# An antibody Fv against a NIPSNAP domain-containing protein

The target is a NIPSNAP domain-containing protein from Pseudomonadota.

Target sequence: MIIARWYCQARFGHKQELLAKTREWWTTIGREIGQTDYTITTGSIGAAESVVAVDLRVADLATLSAQWDKLAERADHREWGKAIEPLVVSGSTRWEIYRVVE

Starting Fv, numbered sequentially along each chain: VH: QVQLVQSGAEVKKPGASVKVSCKASGYNFLIYSMHWVRQAPGQGLEWMGRIYPDNGDTKYAPRLQDRVTMTRDTSTSTVYMELSSLRSEDTAVYYCARFSGSSAAYWGQGTTVTVSS VL: DVVMTQSPLSLPVTLGQPASISCKSSQSLYDFFGFNYLNWFQQRPGQSPRRLIYWASNRASGVPDRFSGSGSGTDFTLKISRVEAEDVGVYYCMQTYDSPYTFGQGTRLEIK

Here is the predicted structure of the unmutated complex.
Amino acid sequence: MIIARWYCQARFGHKQELLAKTREWWTTIGREIGQTDYTITTGSIGAAESVVAVDLRVADLATLSAQWDKLAERADHREWGKAIEPLVVSGSTRWEIYRVVE
Amino acid sequence: QVQLVQSGAEVKKPGASVKVSCKASGYNFLIYSMHWVRQAPGQGLEWMGRIYPDNGDTKYAPRLQDRVTMTRDTSTSTVYMELSSLRSEDTAVYYCARFSGSSAAYWGQGTTVTVSS
Amino acid sequence: DVVMTQSPLSLPVTLGQPASISCKSSQSLYDFFGFNYLNWFQQRPGQSPRRLIYWASNRASGVPDRFSGSGSGTDFTLKISRVEAEDVGVYYCMQTYDSPYTFGQGTRLEIK
Repeated sequence: MIIARWYCQARFGHKQELLAKTREWWTTIGREIGQTDYTITTGSIGAAESVVAVDLRVADLATLSAQWDKLAERADHREWGKAIEPLVVSGSTRWEIYRVVE
Repeated sequence: QVQLVQSGAEVKKPGASVKVSCKASGYNFLIYSMHWVRQAPGQGLEWMGRIYPDNGDTKYAPRLQDRVTMTRDTSTSTVYMELSSLRSEDTAVYYCARFSGSSAAYWGQGTTVTVSS
Repeated sequence: DVVMTQSPLSLPVTLGQPASISCKSSQSLYDFFGFNYLNWFQQRPGQSPRRLIYWASNRASGVPDRFSGSGSGTDFTLKISRVEAEDVGVYYCMQTYDSPYTFGQGTRLEIK
């Protein structure tokens, strides 16, 4: 079991729109590629209020990779990327992978 | 361990069809796409298409779309590539490959198809 | 179709010296999730290809650390820090951003 975290920072004044676009992605595109076990968070203590993060639980890296490969053929995913670009601090996006300790 | 084992070499005449198999083992067959890539003698690599084994969804290179068909048998973890109306320029080594953006890639051993009159 | 252009197409190198291969795409391979959908493959004589690099800069499992990938968007580079005799072969970049997936022409690496 792993947690994959998508992290970005909202540009000033754009956090609510970024959150709405993030919810839209995981409820539509994310569901269709099998990313259904997720939690969207924003910064509080120790993290800036401008941070938006999505924690996705998946069985392993193999499953995650297979899901991401499905994005290569989706024009709606590319359109979503263009829509969020002006909402996000340039260069702030990243994925981090965590192994769940049992 | 992951293995992709392909069917043996084929010799065909122009106008015939060929069907190459690729049997997968060592992983969950249903979660990865399977790709077909060919290589003519002395030439580079050409992507032919891919199939998702879970639902059978296919995408083909436009250059080959009218002649290629990919299928799978989930009970034997096997994918198939059929190329019809063969021409001499279809002479190549045909590979199945499992690759994805963040995972290890695996290639079959290759299947030589020779088209000669 | 996304066109992938490699240079050089032939690369003679002295053992122990560095090598560098360029790959350019006709459109950006950058995904706003932060990925570049660019792979590097090595094909030794008489063998199936094997993946060296995925997502432009990530070394595949079992690939020696003398191989590195870099670049973003449309311009990508594969580097070998110290060429060894076993590195002889043809190197291909491949994009998986959009269908049809496409390869560069290949770069033949030879020992002088």

Every structure here, and every gain, loss or tie in binding, is a computational estimate rather than a measurement.

## The light-chain loops and heavy CDR2

Q: Is the mutant with light F33->M, T96->S and D98->Q predicted to bind less well than the starting sequence?

A: Yes, less well, so the start remains the parent sequence. Light D98 forms a salt bridge with target R78, which neutral Q98 only grazes. Light M33 keeps target W6, W25, H77 and W95 but loses W26, L71 and W80, while light 96 brushes target A72 either way. The missing salt bridge is a plausible cause, though it is not isolated.

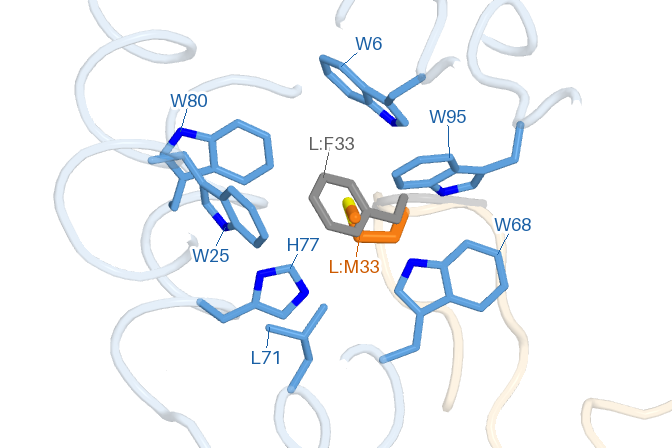
Light F33->M (old side chain gray, new orange) among target W6, W25, W80 and W95 (blue). Throughout, dashed lines are the polar contacts of just the one model drawn; only those that persist from model to model count as bonds in the text.

Q: Briefly: heavy Y52->M with light F35->Y, and predicted binding?

A: The pair impairs it greatly. In the parent sequence, heavy Y52 lies against target K70, and light F35 against target W68 and W95. The mutant cannot be placed reliably, so its contacts offer no explanation.

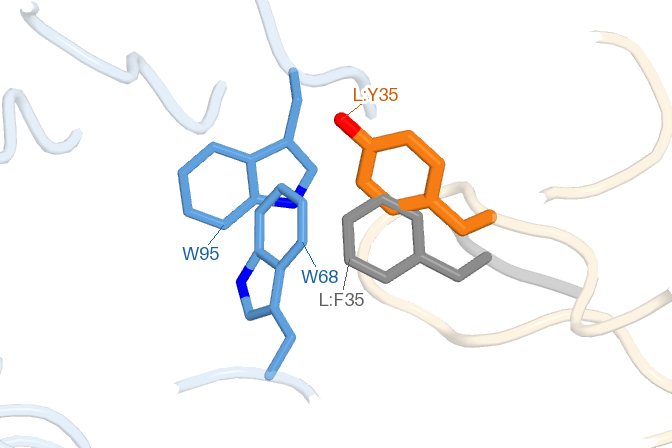
Light F35->Y beside target W68 and W95.

Q: Is light F32->G, F33->M and S99->L a predicted upgrade over the parent sequence for binding?

A: Yes, it's an upgrade, and all three changes carry forward. Light G32 gives up the ring's packing on target G81 and E85. Light M33 sits among target W6, W25, W26, W80 and W95, as F33 does, and adds a backbone hydrogen bond to W6. Light L99 rests on target E73, which serine scarcely reaches. Glycine may let the loop settle into this tryptophan pocket, but no single change can take the credit.

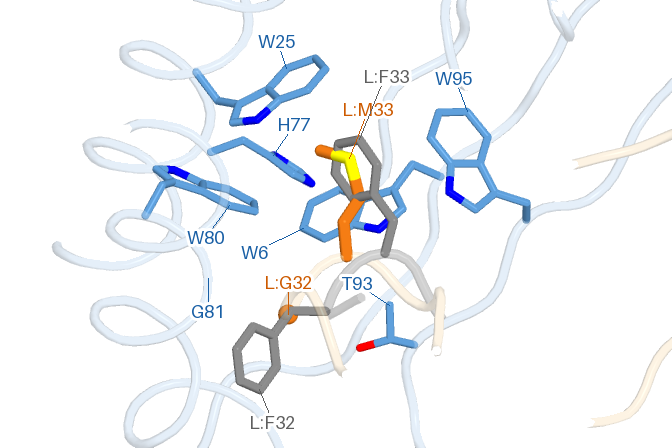
Light F33->M and F32->G with target W6, W25, W80, G81 and W95.

Q: Is the light M33->L mutant expected to bind less well than the parent sequence?

A: No, about as well, and M33 stays. Leucine keeps the same pocket contacts and the backbone hydrogen bonds to target W6 and W95, suggesting that either hydrophobic side chain fits.

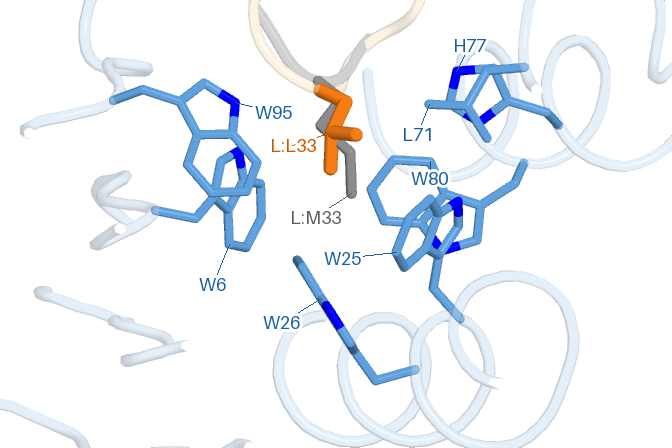
Light M33->L among target W6, W25, W26, W80 and W95.

Q: Briefly: light Y30->S and modelled binding?

A: It impairs it, so Y30 stays. The tyrosine only skims target T93, and serine makes no lasting contact. So small a loss hardly explains the result; the ring may help shape its own loop.

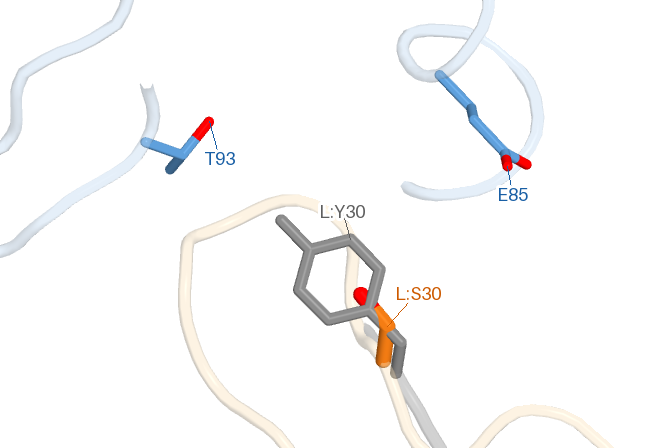
Light Y30->S near target E85 and T93.

Q: Is light D31->Y with D98->F a computed upgrade for binding?

A: No, it's a steep downgrade. Light D31 hydrogen-bonds to target H77, and light D98 pairs with target R78. Bulky, uncharged rings probably suit these partners poorly, but the mutant has no trustworthy bound structure to confirm it.

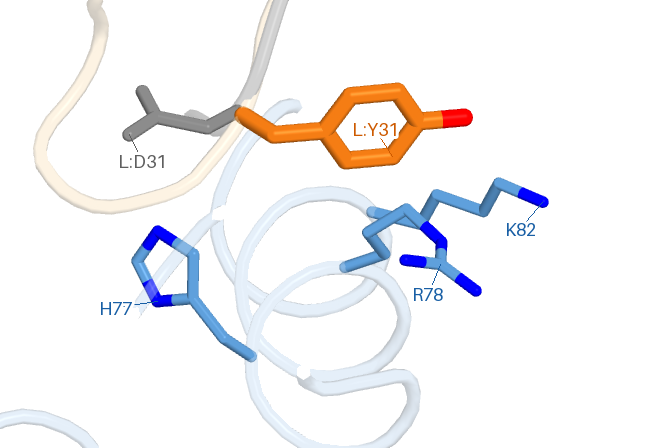
Light D31->Y, overlaid on the parent's pose, with target H77, R78 and K82.

## Heavy CDR3 and light CDR1

Q: Is the heavy S102->L mutant predicted to bind less well than the parent sequence?

A: No, it binds better in the model and becomes the parent sequence. Serine hydrogen-bonds to target S65 and touches W68. Leucine spreads across target L64, S65, W68 and I97 and bonds to S65 through its backbone, while heavy S100 gains a hydrogen bond to target D69. Covering this largely nonpolar patch likely supplies the gain.

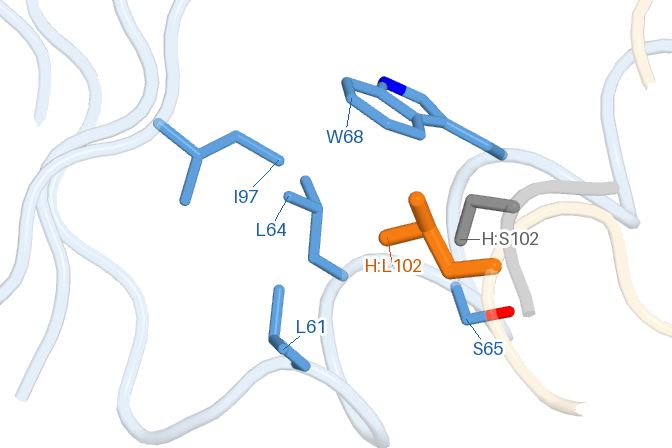
Heavy S102->L with target L61, L64, S65, W68 and I97.

Q: Briefly: light D31->N and predicted binding?

A: It impairs it severely. Asparagine still lies against target H77 but loses the hydrogen bond, and light M33 loses its packing on target W95. Since the size hardly differs, the negatively charged carboxylate appears to be what matters.

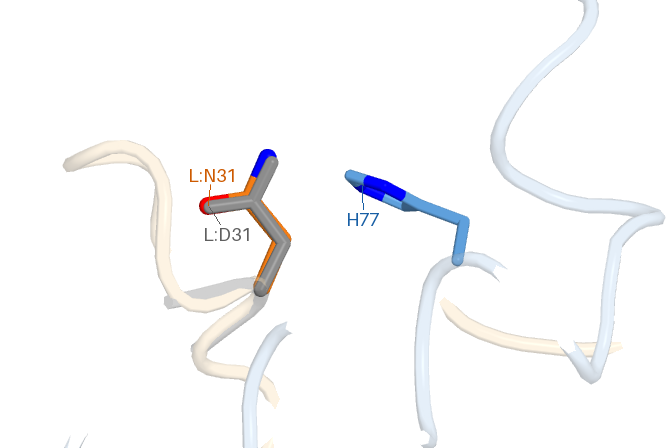
Light D31->N beside target H77.

Q: Is heavy S100->H with light M33->I an expected upgrade for binding?

A: No, it's a large downgrade. Heavy S100 hydrogen-bonds to target S65 and D69, and light M33 fills the tryptophan pocket. Histidine may crowd the first site, or beta-branched isoleucine may fit the second badly; with the mutant's placement uncertain, both remain guesses.

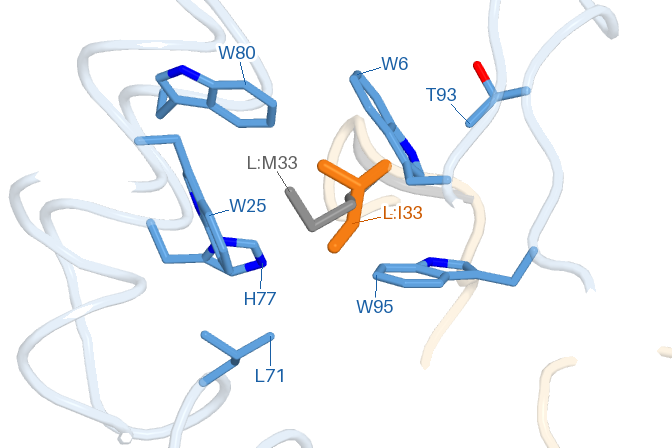
Light M33->I with target W6, W25, H77, W80 and W95.

## Around the target's helical face

Q: Is the light Y101->F mutant modelled to bind less well than the parent sequence?

A: No, about as well, and Y101 stays. Both rings rest on target A72, so the hydroxyl seems dispensable.

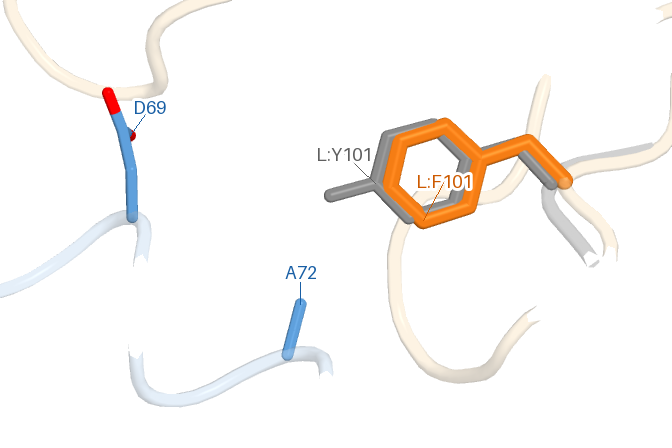
Light Y101->F near target D69 and A72.

Q: Briefly: heavy Y32->F with light Y37->G, and computed binding?

A: The pair improves it and joins the parent sequence. Heavy Y32 touches target A62, whereas F32 also reaches A66, a pair of small nonpolar partners. Light G37 sheds faint contacts with target W68, L71 and H77. Elsewhere, heavy I31 picks up target A66, and light Y97 gains a backbone hydrogen bond to target R78. The Fv may sit more snugly, through either change or both.

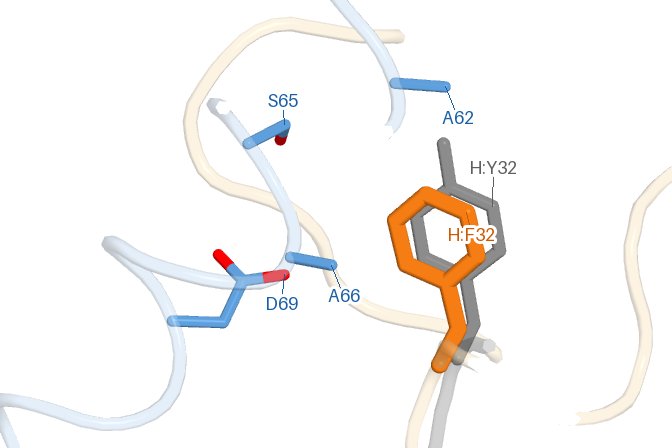
Heavy Y32->F with target A62, S65, A66 and D69.

Q: Is light N58->T a predicted upgrade for binding?

A: No, it's a sideways move and is not kept. Neither residue at this CDR2 position holds a contact with the target, which fits the neutral result.

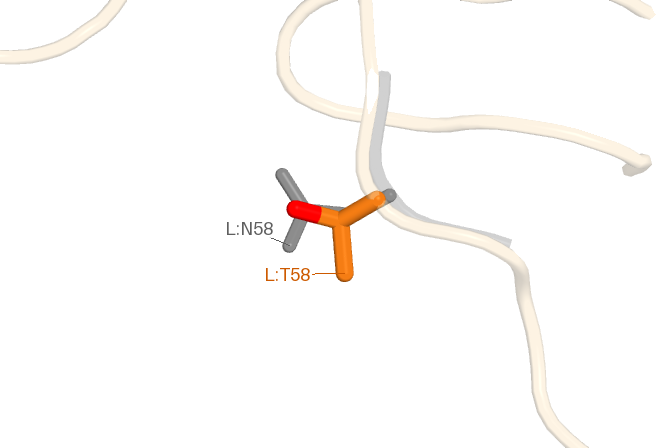
Light N58->T, with no target residue close enough to draw.

Q: Is the heavy Y52->W mutant expected to bind less well than the parent sequence?

A: No, about as well, so Y52 remains. Tryptophan keeps target K70 and adds packing and a hydrogen bond to target E73, but light M33 loses target W26. These effects may cancel, or the added contacts may be worth little.

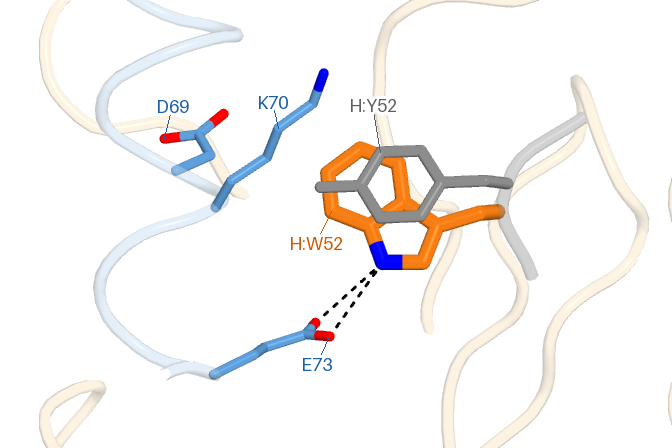
Heavy Y52->W with target D69, K70 and E73.

Q: Briefly: heavy L102->I and modelled binding?

A: It has essentially no effect, and L102 stays. Isoleucine still covers target S65 and W68, trades L64 for L61, and lacks the backbone bond to S65. Hydrophobic coverage seems to matter more here than exact shape.

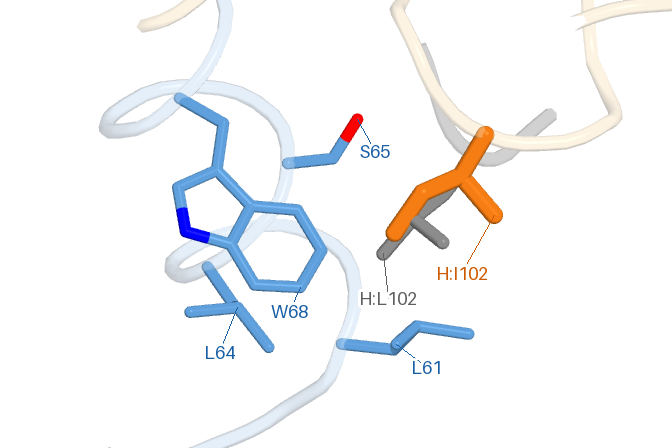
Heavy L102->I with target L61, L64, S65 and W68.

## The tryptophan pocket and its rim

Q: Is light D31->Q a computed upgrade for binding?

A: No, it's a major downgrade. Glutamine loses the hydrogen bond to target H77 and merely brushes that residue, and light M33 also slips off H77. As with asparagine, a neutral amide appears unable to replace the short acid.

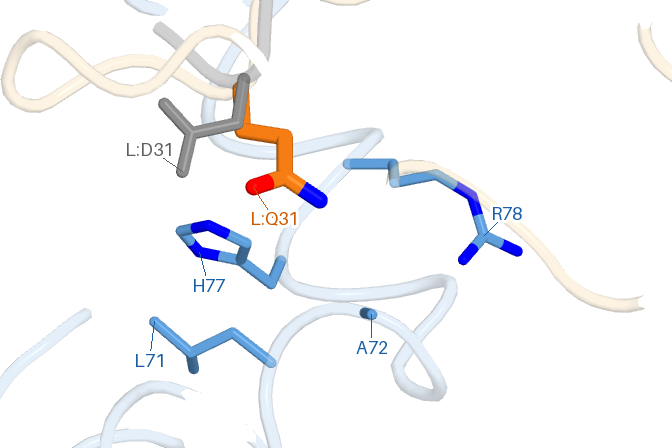
Light D31->Q near target L71, A72, H77 and R78.

Q: Is the mutant with heavy N55->D and light M33->P predicted to bind less well than the parent sequence?

A: Yes, far less well. Light P33, which has no backbone NH, loses the hydrogen bond to target W6 and the packing on W26 and W95. Heavy 55 has no stable target contact either way, but heavy D57 now lies near the like-charged target E73. A poorer pocket fit and charge repulsion could both contribute.

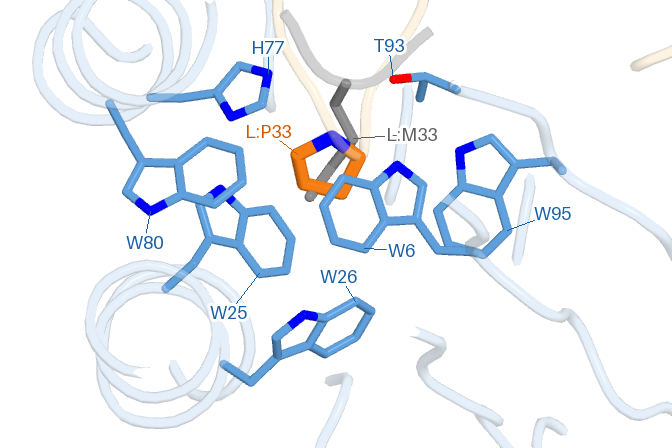
Light M33->P among target W6, W25, W26, W80 and W95.

Q: Briefly: light G32->Y, F35->Y and Y97->P, and expected binding?

A: Together they impair it greatly. Light Y32 gains packing on target G81, K82, I84 and E85, plus a hydrogen bond to E85. However, light Y35 loses close packing on target W68 and W95, and light P97 loses its packing and backbone bond to target R78. The losses apparently outweigh the gains. Both mutants containing light Y35 fare badly, though neither isolates it.

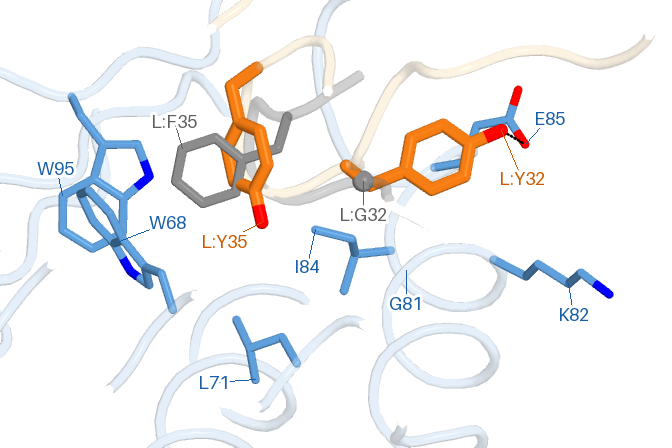
Light G32->Y and F35->Y with target W68, G81, I84, E85 and W95.

Q: Is heavy F32->Y and L102->S with light G32->F a predicted upgrade for binding?

A: No, restoring these starting residues is a large downgrade. Heavy Y32 loses target A66, and heavy S102 holds none of leucine's contacts with target L64, S65 and W68. Light F32 settles on target G81, I84 and E85, seemingly without compensating. The earlier single change at heavy 102 suggests that losing leucine is part of the cost.

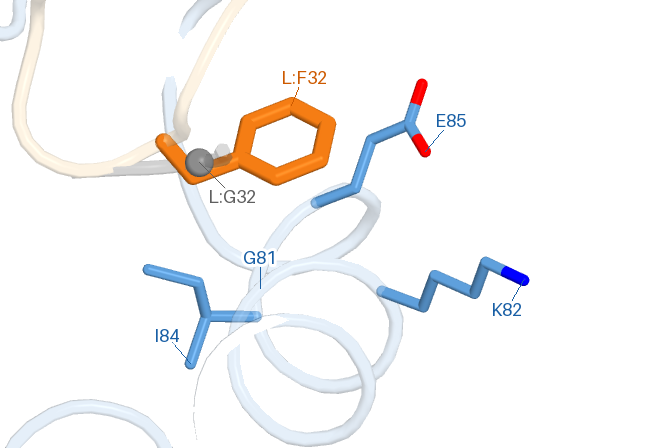
Light G32->F with target G81, K82, I84 and E85.

## The whole interface

The best design carries heavy Y32->F and S102->L with light F32->G, F33->M, Y37->G and S99->L. It is predicted to bind far better than the start, and its interface is modelled with confidence.

Its sequence: VH: QVQLVQSGAEVKKPGASVKVSCKASGYNFLIFSMHWVRQAPGQGLEWMGRIYPDNGDTKYAPRLQDRVTMTRDTSTSTVYMELSSLRSEDTAVYYCARFSGLSAAYWGQGTTVTVSS VL: DVVMTQSPLSLPVTLGQPASISCKSSQSLYDGMGFNGLNWFQQRPGQSPRRLIYWASNRASGVPDRFSGSGSGTDFTLKISRVEAEDVGVYYCMQTYDLPYTFGQGTRLEIK

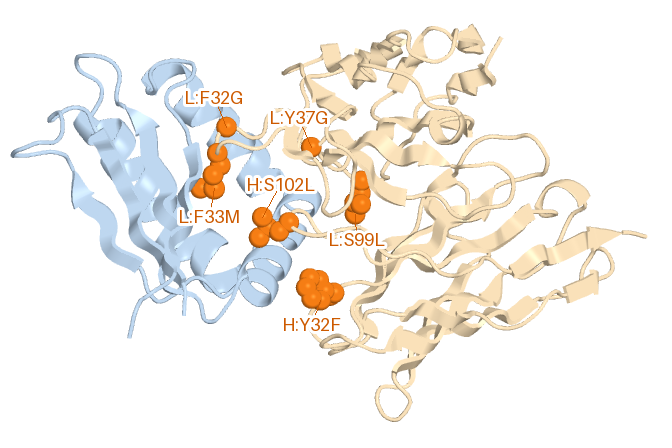
The final complex, target pale blue and binder pale orange, with side chains that differ from the start as orange spheres.

The predictions favor methionine or leucine at light 33, filling the tryptophan pocket with backbone bonds to target W6 and W95. They strongly favor aspartate at light 31 against target H77. At heavy 102 they prefer leucine or isoleucine over target S65 and W68, and at light 30 tyrosine beats serine.

Less certainly, because these changes come in groups, they favor phenylalanine at heavy 32 and light 35, glycine at light 32 and 37, leucine at light 99, serine at heavy 100, and light Y97 and D98 against target R78. Heavy R50 forms a salt bridge with target E73 but is never varied.

They argue against amides at light 31 and, more tentatively, against proline at light 33 or 97 and removing the charge at light 98. Extra rim contacts alone, such as those of heavy W52, need not improve predicted binding.